# Side-chain swaps in a minibinder against RimI

The target is the ribosomal protein S18 acetylase RimI from Pseudidiomarina.

Target sequence: MAFDIRPASRQDVEQLAALEFQTYGADGYPSALFYQALVQWPDGFFVATRGQQVCGYVLATPGTDHTLWVMSLLIAESARGQGIGRQLMQYLLDQLRAKPTNYTQIALTVAPDNQHALRLYQQLGFQQRESIPNFMGPQHDRLLLIATIQ

Starting binder sequence: SESDEEVKESWRGVMEELGEKLYPLLDKVDRLREKGASREEIEKVLDEYWAIAESIATEFQKAFAAMQKRFFRKRVLKMGLSHRDVFREMMRMM

Computed backbone of the complex, before any changes:
């Protein structure tokens, strides 16, 4: 069964909040955040759908130094393992590269032991810029990955 | 320069404004749906929600950028936290 990727819309917000709650419980993003994201960051906010069902989403937001930051990439548990996360990220990158923009790069962090995500991001052209140096304790390390926006 | 407490207070102010102005409208949408209200009635409330969200968008972005500059960079670079983790902490300050 095929899925589609498109800009997020107001009709998606209830499902996005439910997906966040299913994954993170009370720590999930609330519906109000998603409504505000549609206002603030429409060019970084995309959903993957199967029919009317939202299967996942990506949200990227402006940072400093001409950098966009991936705040979240979340795939519904029932939809994992089907390449949806890769396609959401690729769609985001393609949209950013298709238009003039003030941003030269897109960034994210990932746990060093998340080898699946590391391989995914490297295949999309993200490069590790540094491990965060001089950590007092290595258990909380994150890797900084950056891809260019052409 | 702005202190960490000043940045947190600015963010809290923006999140409080969202709660005062926007959450009641989402509750109203939920009640209208429970009553079987028309799509047009619900869309009018969502249009009001959208207009208010746009009216505060500049202040939201200023507070977000200040929090991102002071807390994301420090926490991402020093403590290894993701932007999601830092943003979640910012949301808990409501």
């Amino acid at each position: 069964m095929a899925f589609d990727i498109r800009p997020a819309s107001r009709q998606d917000v209830e499902q996005l909040a439910a997906l966040e709650f299913q994954t993170y419980g009370a720590d999930g993003y609330p519906s109000a955040l998603f409504y505000q994201a549609l206002v603030q960051w429409p060019d970084g906010f995309f959903v993957a759908t199967r029919g009317q069902q939202v299967c996942g989403y990506v949200l990227a937001t402006p940072g400093t130094d001409h950098t966009l930051w991936v705040m979240s990439l979340l795939i519904a548990e029932s939809a994992r393992g089907q390449g949806i996360g890769r396609q959401l990220m690729q769609y985001l990158l393609d949209q950013l590269r298709a238009k003039p923009t003030n941003y030269t790069q897109i960034a994210l962090t990932v746990a060093p032991d998340n080898q699946h995500a590391l391989r995914l991001y490297q295949q999309l052209g993200f490069q590790q810029r540094e491990s965060i140096p001089n950590f007092m304790g290595p258990q909380h390390d994150r890797l900084l990955l950056i891809a260019t926006i052409q | 320069s702005e202190s960490d407490e000043e940045v947190k207070e600015s963010w809290r102010g923006v999140m409080e404004e969202l709660g005062e102005k926007l959450y009641p409208l989402l509750d109203k949408v939920d009640r209208l749906r429970e009553k079987g209200a028309s799509r047009e009635e619900i869309e009018k409330v969502l249009d009001e929600y959208w207009a208010i969200a746009e009216s505060i968008a500049t202040e939201f972005q200023k507070a977000f950028a200040a929090m991102q500059k002071r807390f994301f960079r420090k926490r991402v670079l020093k403590m290894g936290l993701s932007h999601r983790d830092v943003f979640r902490e910012m949301m808990r300050m409501m």

Every structure and every effect on binding described here is a computed prediction, not a measurement.

## Around target Trp41, Glu14 and Arg10

Q: Does swapping the binder's alanine 53 to isoleucine and phenylalanine 64 to lysine improve binding?

A: No, predicted binding is worse than for the starting design, which remains the running best. In binder helix 2, Ala53 grazes target Gln36 and Val39, while Phe64 rests against target Trp41 and Thr61. The mutant cannot be placed reliably. Crowding at 53 or charge at 64 could be responsible.

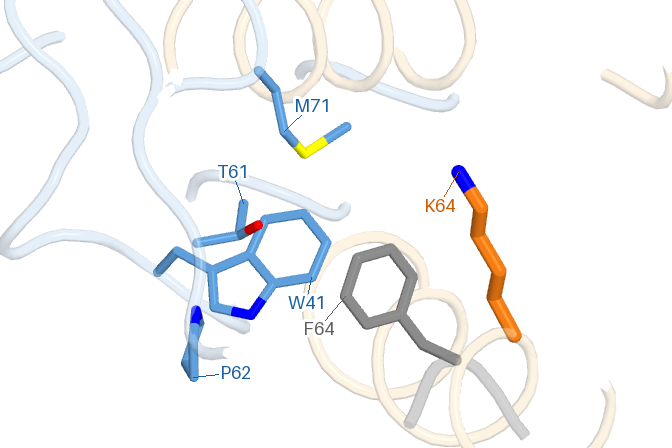
Phenylalanine 64 (gray) to lysine (orange), laid onto the earlier pose, with target Trp41, Thr61, Pro62 and Met71 in blue. Dashes in these pictures mark polar contacts in a single prediction; the discussion ignores those that don't recur across predictions.

Q: Is swapping the binder's arginine 33 to tyrosine and glutamine 61 to threonine likely to harm binding?

A: Yes, harm is predicted. Arg33, in helix 1, forms a salt bridge with target Glu14, and Gln61, in helix 2, hydrogen-bonds to target Gln40 and Trp41. The new contacts are uncertain, but tyrosine lacks the charge and threonine may lack the reach.

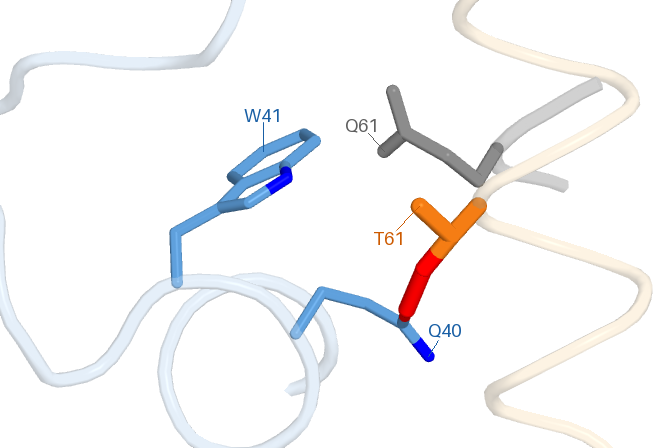
Glutamine 61 to threonine, beside target Gln40 and Trp41.

Q: How does swapping the binder's aspartate 47 to glutamine and phenylalanine 64 to proline affect the bound state?

A: It is predicted to be destabilised, with no dependable pose. Neutral glutamine cannot reproduce Asp47's salt bridge to target Arg10. Proline removes the aromatic ring beside target Trp41 and may also kink helix 2.

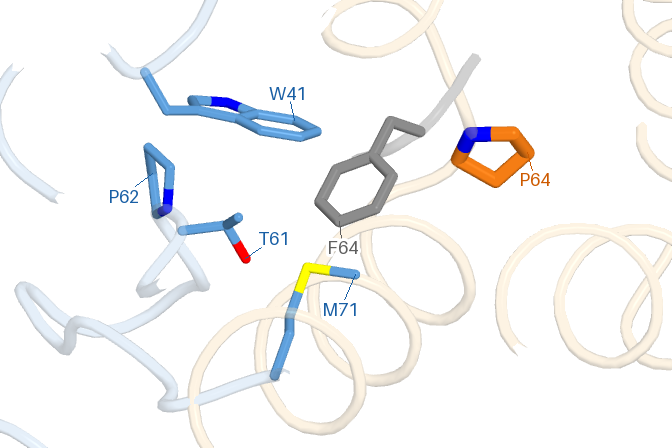
Phenylalanine 64 to proline, laid onto the earlier pose near target Trp41 and Thr61.

## Near target Trp69 and Phe135

Q: Would swapping the binder's histidine 83 to tyrosine be worth keeping?

A: Not especially; predicted binding barely changes, so the running best stays. His83, in helix 3, lies against target Trp69, and the larger tyrosine also reaches target Met71. Binder Glu54 gains packing with target Val39, and binder Arg88 a salt bridge with target Asp27, yet these additions bring no clear benefit.

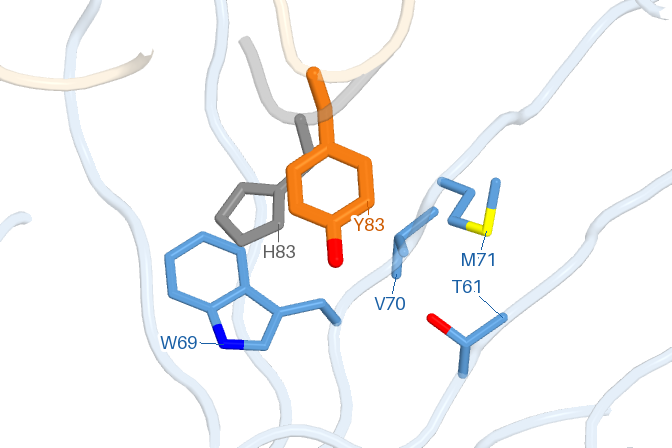
Histidine 83 to tyrosine, with target Thr61, Trp69, Val70 and Met71.

Q: Does swapping the binder's lysine 78 to isoleucine and histidine 83 to methionine improve binding?

A: No, the prediction is roughly neutral, and neither is kept. Lys78, in helix 2, brushes target Ile132 and Phe135, and isoleucine brushes only the latter. Like tyrosine, methionine at 83 meets target Trp69 and Met71, suggesting a tolerant position.

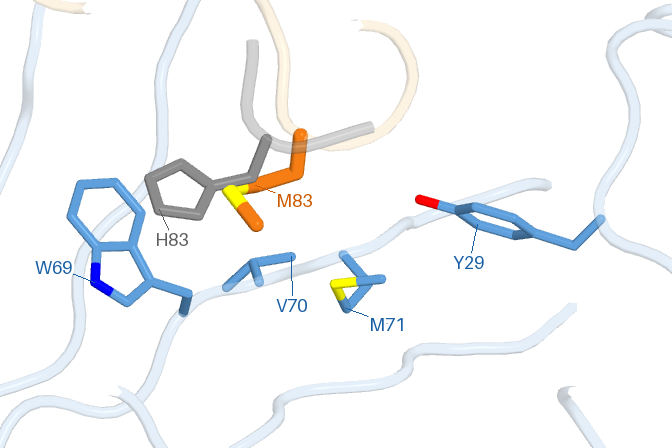
Histidine 83 to methionine, with target Tyr29, Trp69, Val70 and Met71.

Q: Is swapping the binder's glutamine 68 to asparagine and leucine 77 to methionine likely to be harmful?

A: Yes, binding is expected to weaken. In helix 2, Gln68 hydrogen-bonds to the backbone of target Pro62, and Leu77 skims target Ile132 and Phe135. Asparagine may be too short for that bond, though the mutant's placement is too uncertain to tell.

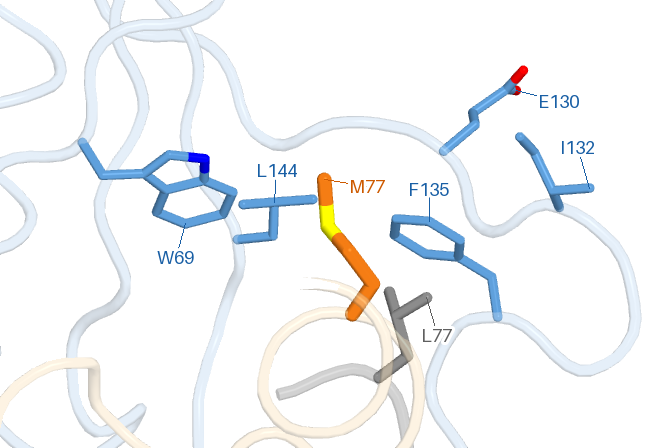
Leucine 77 to methionine, near target Trp69, Ile132, Phe135 and Leu144.

## Along the middle of binder helix 2

Q: What does swapping the binder's phenylalanine 60 to methionine do to the bound state?

A: The modelled complex is destabilised. Phe60 nestles against target Gln36, Gln40 and Trp41, whereas the mutant finds no convincing fit. This lone swap suggests that a flexible hydrophobic chain cannot replace the flat ring.

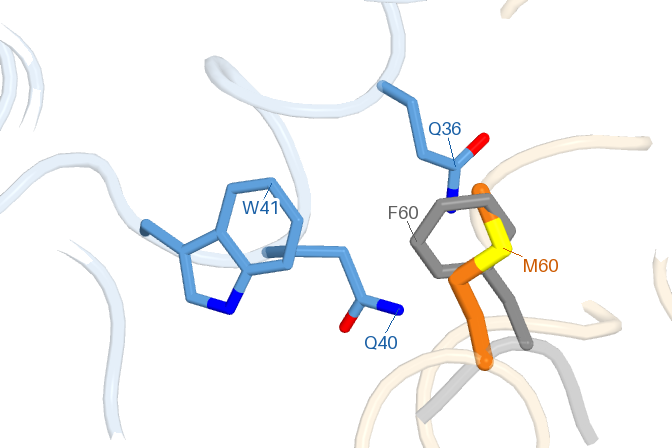
Phenylalanine 60 to methionine, with target Gln36, Gln40 and Trp41.

Q: Would swapping the binder's tyrosine 23 to phenylalanine and alanine 53 to phenylalanine be worth keeping?

A: No, predicted binding declines, and the pose becomes doubtful. Tyr23, in helix 1, sits against target Ala32 and loses only its hydroxyl. Replacing Ala53 adds a whole ring near target Gln36 and Val39, where room may be limited. Either swap could be the cause.

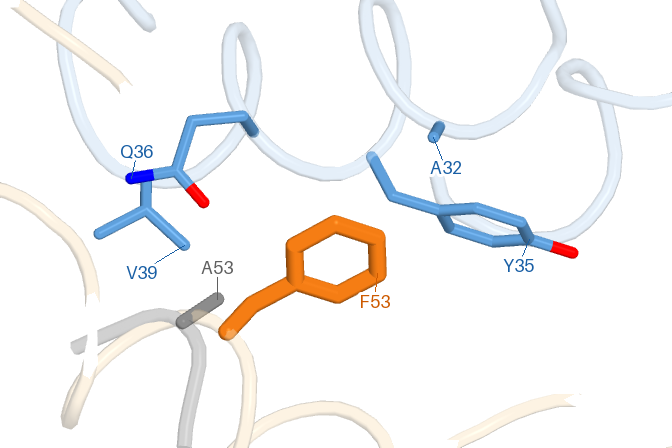
Alanine 53 to phenylalanine, with target Ala32, Tyr35, Gln36 and Val39.

Q: Does swapping the binder's phenylalanine 64 to arginine improve binding?

A: No, it makes predicted binding worse. No trustworthy contacts replace the ring's packing against target Trp41 and Thr61. Arginine can stack on tryptophan, but partly burying its charge may cost too much here.

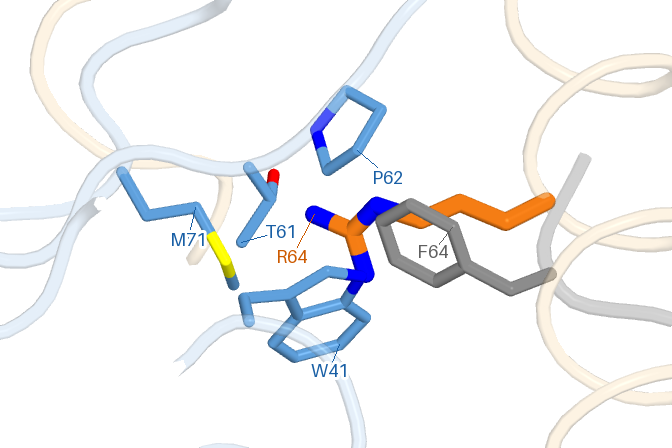
Phenylalanine 64 to arginine, with target Trp41, Thr61, Pro62 and Met71.

Q: Is swapping the binder's alanine 57 to methionine and phenylalanine 64 to tyrosine likely to hurt?

A: Yes, it is predicted to hurt binding, and no clear pose emerges. Ala57 sits close enough to target Gln40 for a backbone hydrogen bond, so methionine may crowd it. Tyrosine retains the ring that meets target Trp41 but adds a hydroxyl. Their effects cannot be separated.

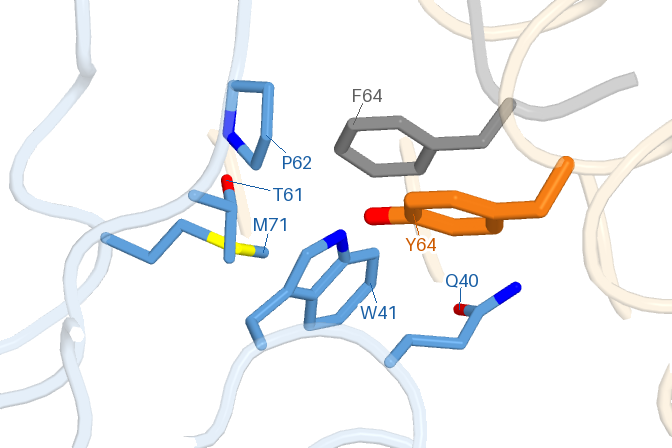
Phenylalanine 64 to tyrosine, near target Gln40, Trp41 and Thr61.

Q: How does the bound state respond to swapping the binder's aspartate 30 to asparagine and alanine 53 to serine?

A: It is computed to be less stable, with its geometry unresolved. Asp30, in helix 1, has no lasting target contact, and Ala53 only grazes target Gln36 and Val39, so the contacts do not explain the loss. Serine's weaker preference for helices might contribute.

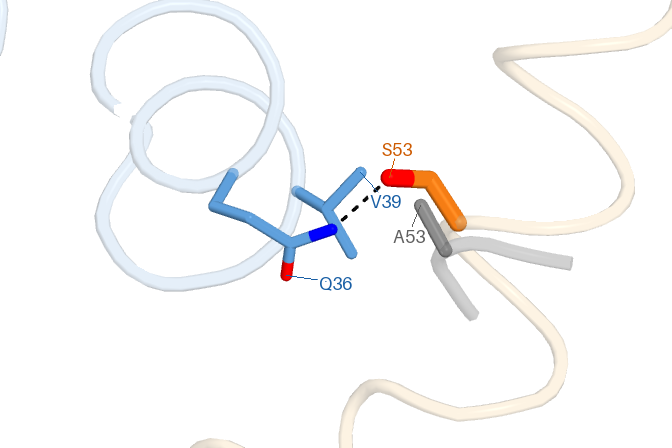
Alanine 53 to serine, beside target Gln36 and Val39.

Q: Would swapping the binder's glutamine 68 to lysine be worth adopting?

A: No, predicted binding declines, and the starting design is still the running best. The amide that hydrogen-bonds to the backbone of target Pro62 is gone, and the mutant has no reliable placement. Lysine's length or positive charge may suit this spot poorly.

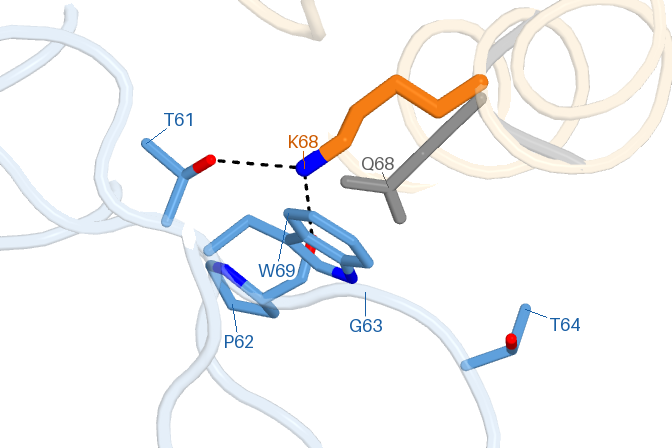
Glutamine 68 to lysine, near target Pro62, Gly63, Thr64 and Trp69.

## The patches at target Tyr29 and Arg10

Q: Does swapping the binder's phenylalanine 87 to leucine improve binding?

A: Yes, predicted binding improves greatly, and this mutant becomes the running best. In helix 3, leucine touches target Tyr29, Leu33 and Met71, just as phenylalanine does. Elsewhere, binder Ala53 gains a backbone hydrogen bond to target Gln36, and binder Glu54 and Phe72 meet target Val39 and Met71, respectively. The smaller side chain may let the whole binder settle more snugly.

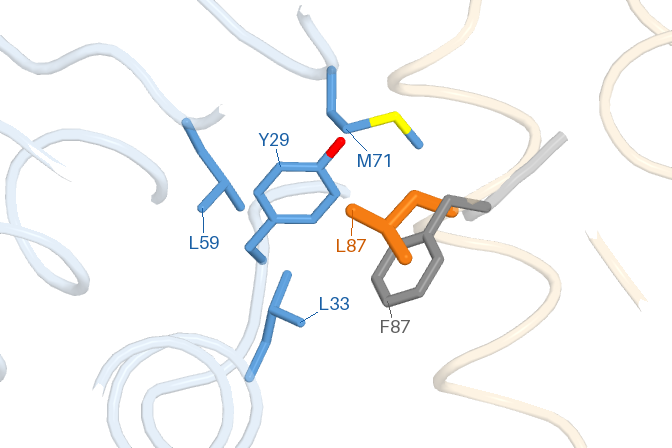
Phenylalanine 87 to leucine, with target Tyr29, Leu33, Leu59 and Met71.

Q: Is swapping the binder's glutamate 43 to aspartate and tryptophan 50 to leucine likely to be harmful?

A: No, a benefit is predicted, and both helix 2 swaps join the running best. Asp43 preserves the salt bridge to target Arg10 and adds a backbone hydrogen bond with it. Trp50 covers target Arg10, Leu38 and Val39, while leucine lies against target Arg10 and Tyr35. Smaller residues may fit this patch better, but neither swap can be credited alone.

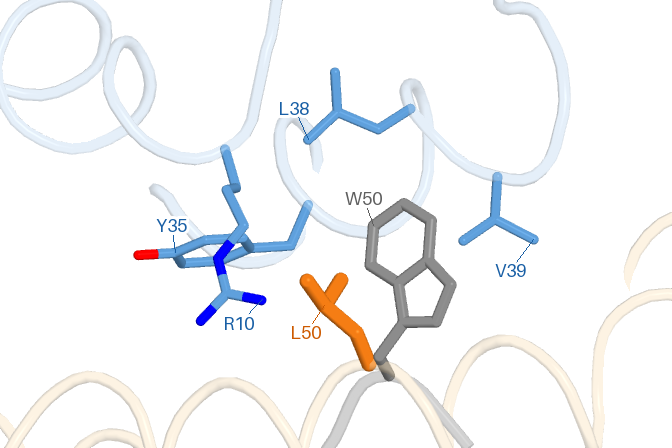
Tryptophan 50 to leucine, with target Arg10, Tyr35, Leu38 and Val39.

Q: How would you characterise the impact of swapping the binder's leucine 50 to glutamine?

A: The bound state is predicted to be destabilised, so leucine stays. Glutamine trades packing against target Arg10 and Tyr35 for a hydrogen bond to that arginine. Binder Leu46 gains contact with the same arginine, but binder Asp43 loses its backbone bond there. Nonpolar packing seems more valuable at 50 than a polar link.

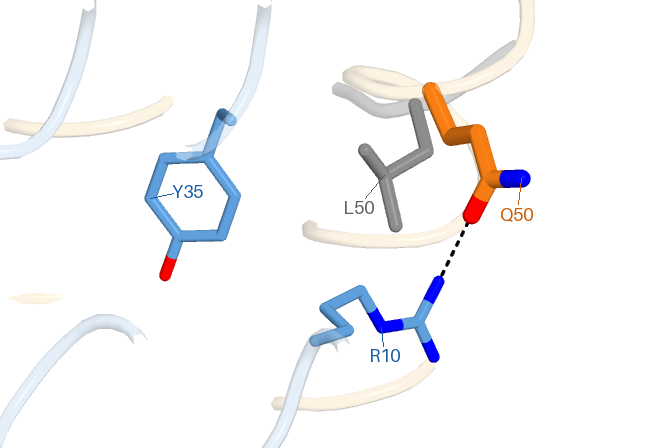
Leucine 50 to glutamine, beside target Arg10 and Tyr35.

## Across target Trp41, Trp69 and Met71

Q: Would swapping the binder's phenylalanine 72 to tryptophan be worth keeping?

A: Not especially; predicted binding hardly moves, and phenylalanine stays. In the running best, Phe72 of helix 2 has no consistent target contact. Tryptophan reaches target Met71, and binder Met79 gains contacts with target Asn134 and Phe135. Again, added contacts bring no clear advantage.

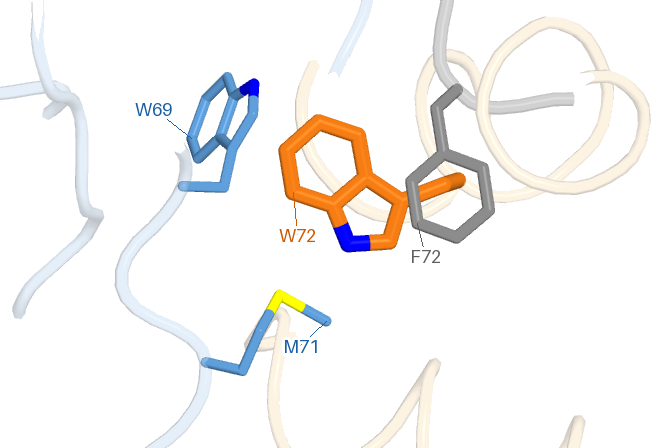
Phenylalanine 72 to tryptophan, beside target Trp69 and Met71.

Q: Does swapping the binder's phenylalanine 60 to glutamate and phenylalanine 64 to leucine improve binding?

A: No, predicted binding is far worse, and the mutant is dropped. Both rings that lean on target Trp41 disappear, leaving no credible pose. Lost aromatic surface and a partly buried charge at 60 are plausible causes.

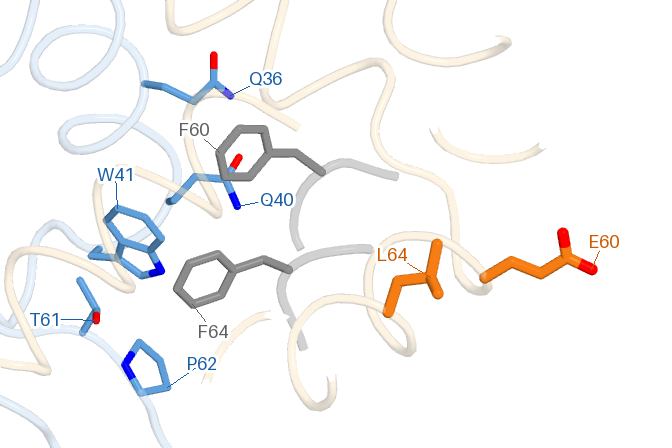
Phenylalanine 60 to glutamate and phenylalanine 64 to leucine, laid onto the earlier pose near target Gln36, Gln40, Trp41 and Thr61.

Q: Is swapping the binder's glutamine 61 to glutamate and glutamine 68 to glutamate likely to harm binding?

A: No, it is predicted to help, and both enter the running best. Position 61 gives up its hydrogen bond to target Trp41 and merely brushes target Gln40. Gln68 by now only skims target Thr61, Pro62 and Gly63, whereas glutamate packs against target Gly63 and Trp69 and hydrogen-bonds to target Thr64 and Trp69.

Binder Arg73 gains a salt bridge to target Asp65, and binder Val76 and Leu77 meet target Trp69 and Leu144, respectively. Binder His83 loses target Trp69, and binder Leu87 loses target Leu33. The contacts point toward Glu68, whose carboxylate readily accepts hydrogen bonds, but neither swap is tested alone.

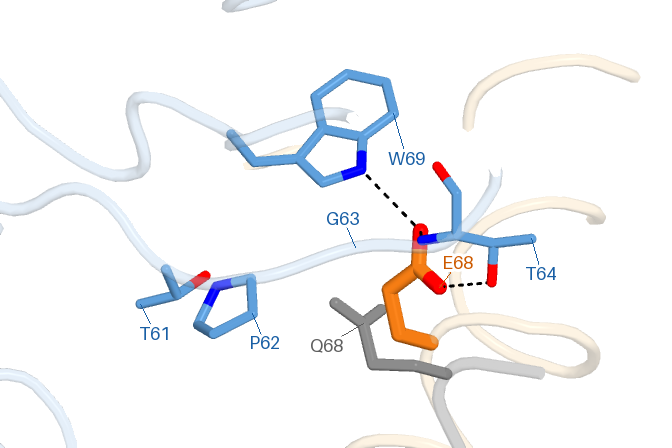
Glutamine 68 to glutamate, near target Pro62, Gly63, Thr64 and Trp69.

## The whole interface

The last mutant is the overall best, carrying Asp43, Leu50, Glu61, Glu68 and Leu87. It is predicted to bind far better than the starting design, with a confidently modelled interface.

Final binder sequence: SESDEEVKESWRGVMEELGEKLYPLLDKVDRLREKGASREEIDKVLDEYLAIAESIATEFEKAFAAMEKRFFRKRVLKMGLSHRDVLREMMRMM

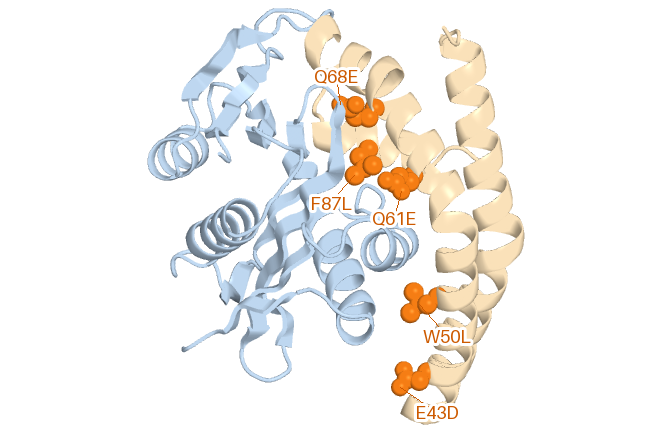
The final complex, with the target pale blue, the binder pale orange and side chains that differ from the start as orange spheres.

The predictions favor phenylalanines at binder positions 60 and 64, against target Trp41. Around target Arg10, they favor acidic binder residues at 43 and 47 and leucine at 50. Leucine also outperforms phenylalanine at binder position 87, against target Tyr29 and Met71. Binder Glu68, introduced alongside Glu61, supplies hydrogen bonds to target Thr64 and Trp69. Binder Arg33 and Arg84 retain salt bridges to target Glu14 and Glu20, though their individual worth is untested.

The predictions argue against methionine at binder position 60, positive charge at 64 or 68, and glutamine at 50. Alanine is the cautious choice at 53 and 57, although that evidence comes only from paired swaps. Larger rings at 72 and 83 are tolerated but bring no clear predicted gain.